How does a nanobody grip a surface that mixes oily side chains with charged ones? On this putative pre-16S rRNA nuclease from the Parcubacteria group, the site spans helices, strands and loops, and covering its nonpolar parts must be reconciled with leaving its polar groups partners. All structures and binding effects here are inferred by computation, not observed.

The target: MVEVDILGMRYLGVDYGTRRMGIAVSDDGGRIAFPKGVVSAHTDLARLREILRIIKRERIGTVILGIPLDTAGRERDTARRVRAFRVALEKQISIPIVFENEILTTRLAESDSHSRTKIDAAAAAIILQSYLDTRARSAE

The starting nanobody: DVQLQESGGGLVQAGGSLRLSCAASGSISGIYLSGWWRQAPGKEREFVARIFLKRSTFLADSVKGRFTISIDSAENTLALQMNRLKPEDTAVYYCFAIDSGQYWGQGTQVTVSS

The predicted pose of the binder on its target:
């Protein structure tokens, strides 16, 4: 008998930033990404603590980190900071951490009805939704 | 804000078809995902279909191959084409949309008679 607890296998999307990180969480089925808010913190340790709290509270099974790569997949200086954050986070958790390209987040800047906090959370949701959409296609 | 209104529900015999529409109005430029959920009497609300960035679709296993989701961007309407309907498809169907908030229509009844 395989005892696999699929319940609580939600996905966490993070739009990394040194001052603010956008946060999104999937439904239990991993089909829809919902914007959840913003983590405002000034140190890497404070950012890690907040992410760990969210992982436990929301029963997260996979973390999706947005990473800003160019169209050829080449890294930029900002991407190095995201990779360092991933390394620090890996020391504290055993669940998977997966990178997702942030290329789609610029579409939200076209909306005139959103606050900065709403833009950050929605960007995280789009990053997460892009991952979930690709995963769903691969399962077919 | 975003306002959603469903239409196209009704009574249909098993094997028949219906097309649901969801008209969206208001500040809709930020919507990145929209779709349909349904709720049968005495059951929890169930995911049906969603469309991401107006083109990338995903449907629940129970309706895959029978239902199609699409957006008419000229009319700002979300559509659900339902073919080969079964009695177990009987439910209230809710349109939903997501930007930084979540928006739901009031629902439209679909009844599939045996």
């Amino acid at each position: 008998m395989v005892e696999v607890d699929i319940l609580g296998m939600r996905y966490l999307g993070v739009d990394y930033g040194t001052r603010r990180m956008g946060i999104a969480v999937s439904d239990d089925g991993g089909r829809i990404a919902f914007p959840k808010g913003v983590v405002s913190a000034h140190t890497d340790l404070a950012r890690l603590r907040e992410i760990l709290r969210i992982i436990k509270r929301e029963r997260i099974g996979t973390v999706i980190l947005g990473i800003p790569l160019d169209t050829a997949g080449r890294e930029r200086d900002t991407a190095r900071r995201v990779r360092a954050f991933r390394v620090a986070l890996e020391k504290q958790i055993s669940i998977p951490i997966v990178f997702e390209n942030e290329i789609l987040t610029t579409r939200l800047a076209e909306s005139d009805s959103h606050s900065r906090t709403k833009i950050d959370a929605a960007a995280a949701a789009i990053i997460l939704q892009s991952y979930l959409d690709t995963r769903a296609r691969s399962a077919e | 804000d975003v306002q959603l209104q469903e239409s196209g529900g009704g009574l249909v015999q098993a094997g028949g078809s219906l097309r649901l529409s969801c008209a969206a109005s208001g500040s809709i430029s930020g919507i990145y995902l929209s779709g349909w959920w349904r709720q049968a009497p005495g059951k929890e609300r169930e995911f049906v279909a969603r469309i991401f960035l107006k083109r990338s679709t995903f449907l629940a296993d129970s309706v895959k191959g029978r239902f199609t989701i699409s957006i008419d961007s000229a009319e700002n309407t979300l559509a659900l084409q339902m073919n080969r309907l079964k009695p177990e498809d009987t439910a209230v169907y809710y349109c939903f949309a997501i930007d930084s908030g979540q928006y739901w229509g009031q629902g439209t009844q679909v009844t599939v008679s045996s």

Numbering is sequential along each chain, not by an antibody scheme. Every replacement is in the binder, and the starting design is the initial running best.

Problem. A colleague expects p.Tyr32Trp, in CDR1, to bind more poorly than the running best. Do the predictions agree?

Solution. No, it is predicted to bind more strongly, and is kept. Tyrosine lies against target Ala125 and Ile126 and hydrogen-bonds to the Ala33 backbone. Tryptophan gives up that bond but adds Gln129, while binder Arg50 loses a backbone bond to target Arg31. This helical patch may prefer a ring without a hydroxyl.

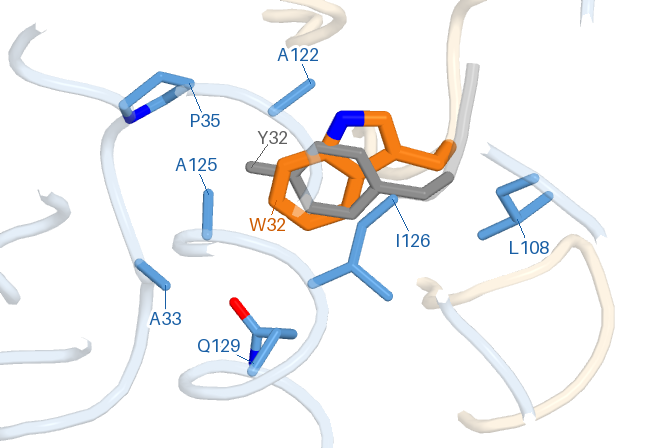
p.Tyr32Trp, old side chain gray and new orange, with target Ala33, Ala125, Ile126 and Gln129 in blue. Each close-up shows one of several predicted models, with close polar atoms joined by dashes; the discussion ignores those that don't recur across predictions.

Problem. How does p.Leu53Ala, in CDR2, fare?

Solution. Worse, by prediction, so leucine stays. It rests on target Leu108, whereas alanine holds no lasting contact, probably being too short to reach that nonpolar neighbour.

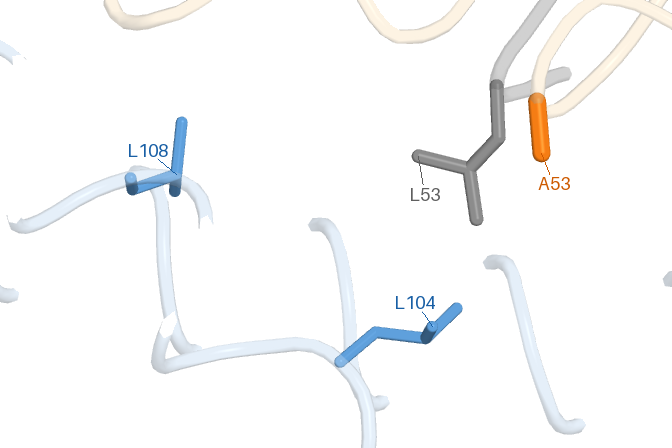
p.Leu53Ala beside target Leu104 and Leu108.

Problem. Up, down or flat: what does p.Gly30Ile + p.Ser100Gly do to binding?

Solution. Sharply down, as computed, and the pair is dropped. Gly30 in CDR1 only brushes target His114, and Ser100 in CDR3 grazes Pro35, Lys118 and Ala122. The variant cannot be placed reliably, and such faint contacts do not explain why.

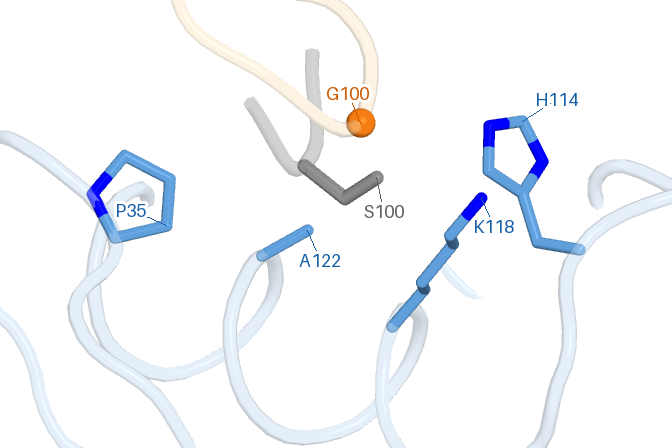
p.Ser100Gly overlaid on the earlier pose, with target Pro35, His114, Lys118 and Ala122.

Problem. Is p.Gly30Leu + p.Arg50Ser a tighter or a looser binder?

Solution. Much looser, the prediction says, with no dependable binding arrangement; it is discarded. Arg50 in CDR2 leans on target Ile32 and forms a salt bridge with Asp133. Serine lacks both the reach and the charge, a plausible cause, though the leucine may contribute.

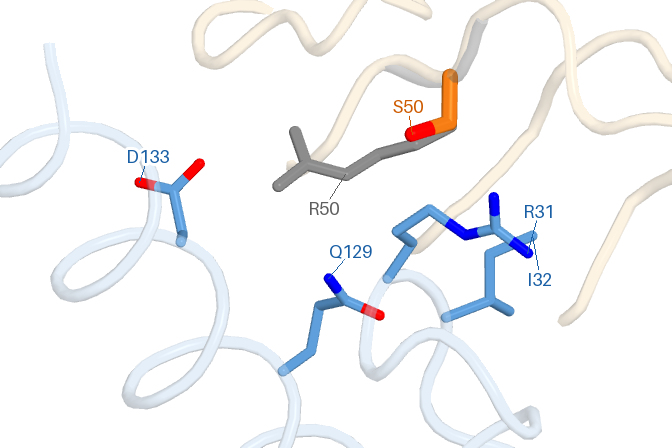
p.Arg50Ser overlaid on the earlier pose, with target Ile32 and Asp133.

Problem. Is my colleague right that p.Phe58Tyr, in CDR2, binds more poorly?

Solution. No, predicted binding is comparable, and the running best stands. Either ring sits against target Arg31 and Ala136, so the added hydroxyl seems merely tolerated.

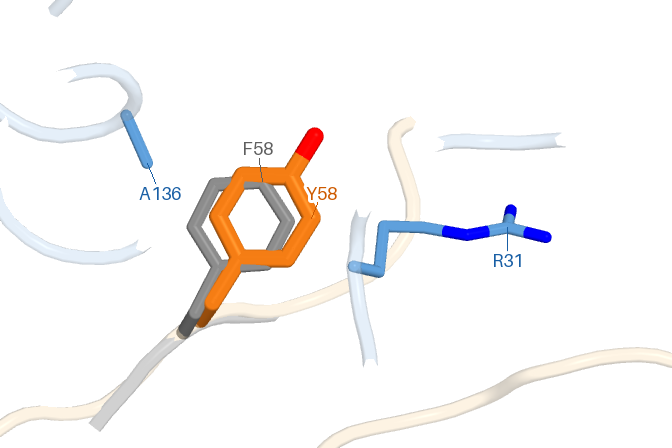
p.Phe58Tyr beside target Arg31 and Ala136.

Problem. Briefly, how does p.Trp32Tyr + p.Gln102Ser compare with the running best?

Solution. It is predicted to fare far worse, and is rejected. Tyrosine keeps target Ala125 and Ile126 but surrenders Gln129. In CDR3, Gln102 lies against target Phe34, while the shorter serine only skims Phe34 and Pro35. Binder Leu53 also leaves target Leu108. Round one suggests that the reversion bears some of the cost.

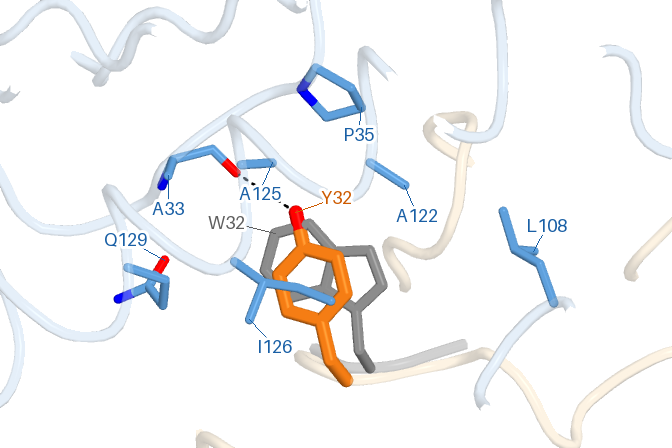
p.Trp32Tyr with target Ala125, Ile126 and Gln129.

Problem. Does binding go up, go down or stay flat with p.Ser56Ala + p.Ile98Val?

Solution. Steeply down, in the prediction, so neither is kept. Ser56 in CDR2 hydrogen-bonds to target Asp133, and Ile98 in CDR3 covers Phe34 and Pro35. The variant's placement is uncertain; the missing hydroxyl, the smaller hydrophobe or both could be responsible.

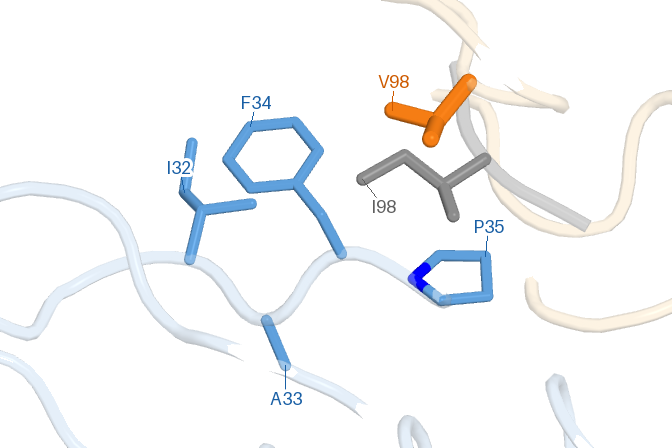
p.Ile98Val with target Ile32, Phe34 and Pro35.

Problem. Tighter or looser: where does p.Phe52Asn + p.Gly101Phe fall?

Solution. Far looser, as modelled, with no trustworthy complex, and we set it aside. Phe52 in CDR2 spans target Gln129, Ser130 and Asp133, a stretch of helix that a small amide would presumably cover poorly. Gly101 in CDR3 just grazes target Pro35, and a ring there might crowd the loop.

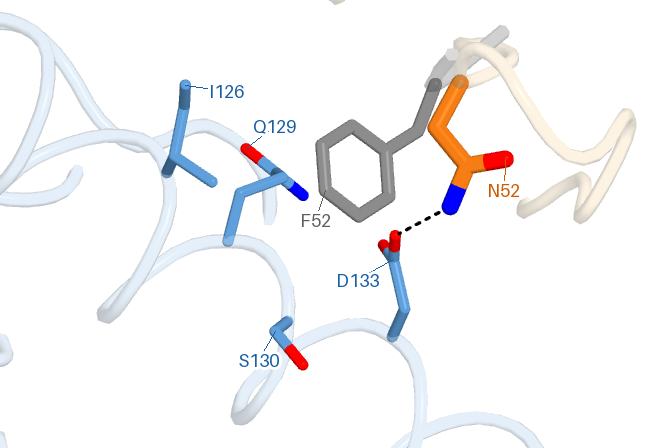
p.Phe52Asn with target Gln129, Ser130 and Asp133.

Problem. My colleague thinks p.Arg50Phe + p.Ile98Leu weakens binding. What is your opinion?

Solution. The prediction agrees, by a wide margin, and the pair is dropped. No convincing pose emerges. Phenylalanine cannot supply arginine's salt bridge to target Asp133, and leucine shifts the branch point of the side chain covering Phe34 and Pro35. We cannot separate the effects.

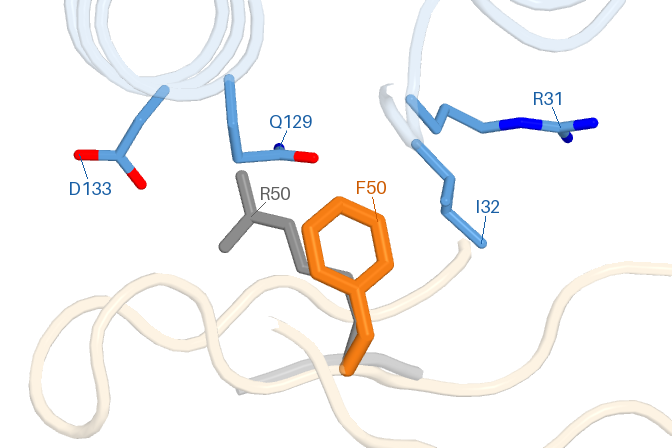
p.Arg50Phe overlaid on the earlier pose, with target Ile32 and Asp133.

Problem. How would you sum up p.Phe58Tyr + p.Asp99Ser against the running best?

Solution. It is predicted to fare better, and both replacements go forward. Tyr58 retains target Arg31 and Ala136. In CDR3, Asp99 merely brushes target Pro35, His114 and Ala122, but serine hydrogen-bonds to Asp112, as binder Ser100 now does through both side chain and backbone. Since p.Phe58Tyr alone made little difference, the serine probably supplies the gain: removing a negative charge may let the loop approach the target's carboxylate.

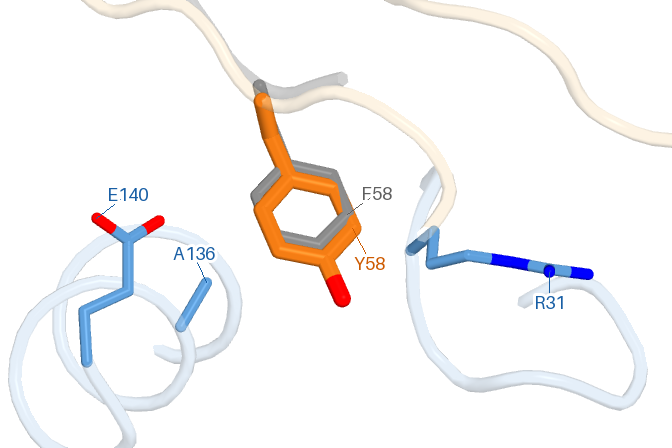
p.Phe58Tyr with target Arg31, Ala136 and Glu140.

Problem. Up, down or flat for p.Ser29Asn + p.Trp32Phe, both in CDR1?

Solution. Flat, as computed, so the running best remains. Serine and asparagine alike barely reach target Ser111. Phenylalanine holds target Ala125 and Ile126 without Gln129, and binder Ser99 loses its bond to Asp112. Neither lost contact appears essential here, which fits the idea that position 32 chiefly needs a hydrophobic ring.

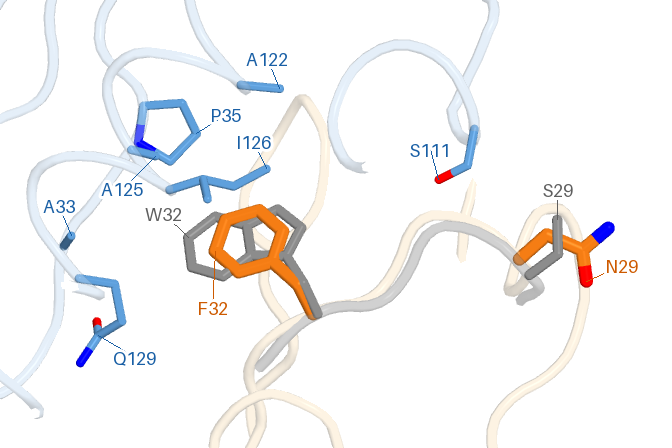
p.Ser29Asn + p.Trp32Phe with target Ser111, Ala125, Ile126 and Gln129.

Problem. Does p.Arg50Lys + p.Phe96Ile bind more tightly or more loosely?

Solution. Much more loosely, by prediction, and it is not kept. Lysine preserves the salt bridge to target Asp133 and adds a bond to the Arg31 backbone. However, Phe96 in CDR3 rests on target Ile32, and isoleucine finds no stable partner. Binder Ser56 also loses its bonds to target Asp133 and Arg137, and Tyr58 slips off Arg31.

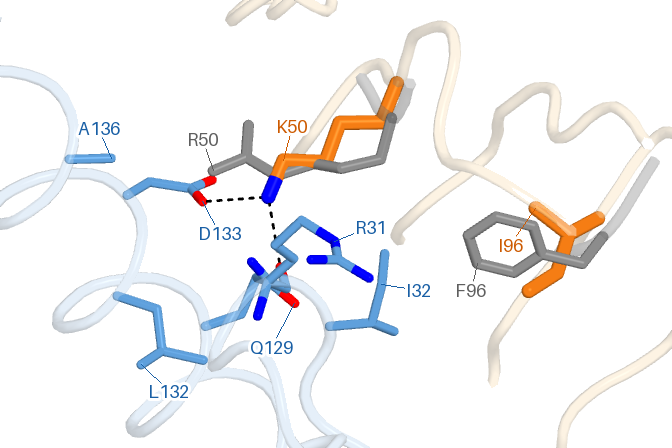
p.Arg50Lys + p.Phe96Ile with target Arg31, Ile32 and Asp133.

Problem. Is p.Arg50Lys alone a poorer binder, as my colleague believes?

Solution. Yes, it is predicted to be worse, so arginine stays. Lysine keeps target Asp133 and gains Ile32 and the Arg31 backbone, yet binder Ser56 again loses both bonds, and Phe52 trades target Asp133 for Ile126. Charge alone seems insufficient; arginine's broad guanidinium group may keep its neighbours aligned. The deeper fall in the previous round suggests that Phe96 matters too.

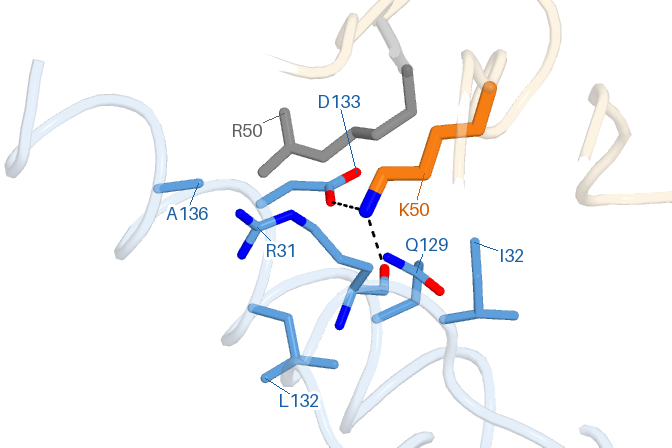
p.Arg50Lys with target Arg31, Ile32 and Asp133.

Problem. In short, how does p.Gly30Phe + p.Ile98Phe fare?

Solution. Better, in the prediction, and both are carried forward. Glycine hardly meets target Ser111 and Asp112, whereas Phe30 lies against Arg107 and Leu108. Phe98 adds target Ile32 to Phe34 and Pro35. Binder Gln102 moves from target Phe34 to Pro35, bonding to its backbone, while Ser100 loses Lys118 and its backbone bond to Asp112. Broader nonpolar coverage probably outweighs those losses, though neither ring can be credited alone.

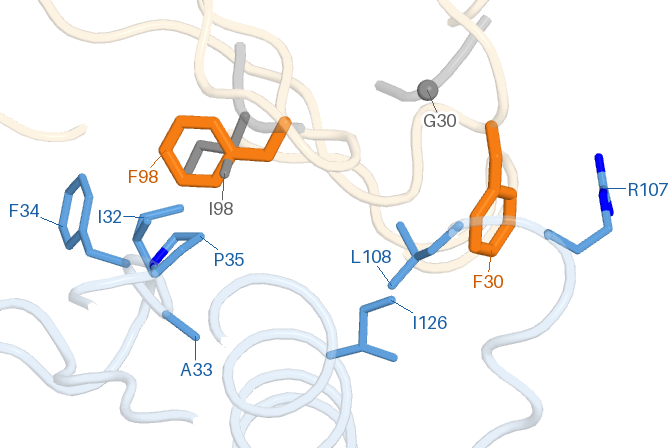
p.Gly30Phe + p.Ile98Phe with target Ile32, Phe34, Pro35, Arg107 and Leu108.

Problem. Which way does p.Arg50Lys + p.Phe52Ser move binding: up, down or nowhere?

Solution. Far down, as modelled, and it is discarded. The variant has no reliable placement. Lysine was already an inferior substitute beside target Ile32 and Asp133, and serine removes the ring covering Gln129, Ser130 and Asp133, probably compounding the harm.

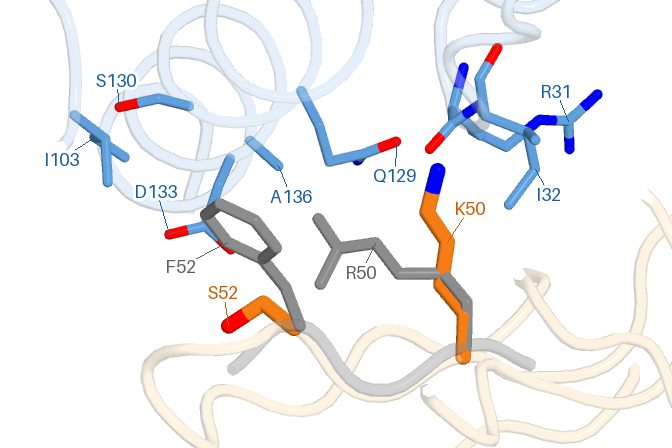
p.Arg50Lys + p.Phe52Ser overlaid on the earlier pose, with target Ile32, Gln129, Ser130 and Asp133.

Problem. Is p.Tyr103Asn, in CDR3, tighter or looser than the running best?

Solution. Neither; predicted affinity is about the same, and tyrosine stays. Its hydrogen bond to target His114 disappears with asparagine, which makes no lasting contact, while binder Ser100 settles against target Asp112. The bond may be worth little, or the new contact may compensate.

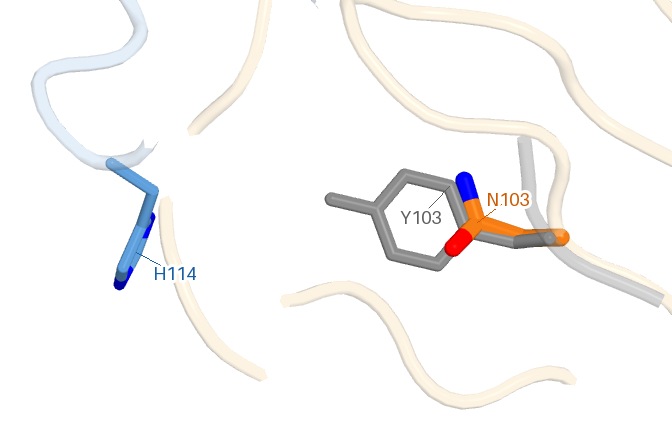
p.Tyr103Asn beside target His114.

Problem. My colleague expects p.Phe52Pro to bind more poorly. Would you agree?

Solution. The prediction does, and the drop is large, so phenylalanine remains. No credible pose is found. Proline removes the aromatic face from target Gln129, Ser130 and Asp133 and also constrains the CDR2 backbone; either could explain the result.

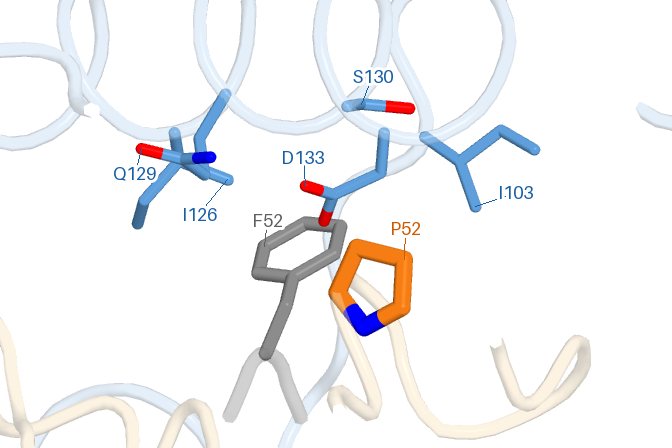
p.Phe52Pro with target Gln129, Ser130 and Asp133.

The best design overall comes from round fourteen and carries p.Gly30Phe + p.Tyr32Trp + p.Phe58Tyr + p.Ile98Phe + p.Asp99Ser. It is predicted to bind far better than the start, with a confidently modelled interface.

Its sequence: DVQLQESGGGLVQAGGSLRLSCAASGSISFIWLSGWWRQAPGKEREFVARIFLKRSTYLADSVKGRFTISIDSAENTLALQMNRLKPEDTAVYYCFAFSSGQYWGQGTQVTVSS

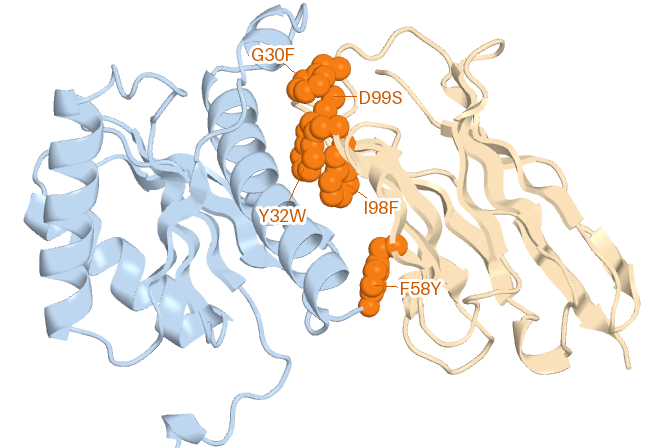
The final complex, target pale blue and binder pale orange, with side chains that differ from the start as orange spheres.

What, then, does this target want? The predictions favor aromatic cover: tryptophan or perhaps phenylalanine at binder position 32 over target Ala125 and Ile126, Phe52 along the helix at Gln129, and Phe96 on Ile32. They favor binder Phe30 and Phe98 as a pair, on target Arg107 and Leu108 and on the strand from Ile32 to Pro35. Among polar groups, they favor binder Arg50 facing target Asp133, with Ser56 alongside, and serine over aspartate at binder position 99. Binder positions 58 and 103 tolerate the substitutes tried. The predictions argue against shortening Leu53, giving up the ring at 52, or exchanging Arg50, even for another positive charge.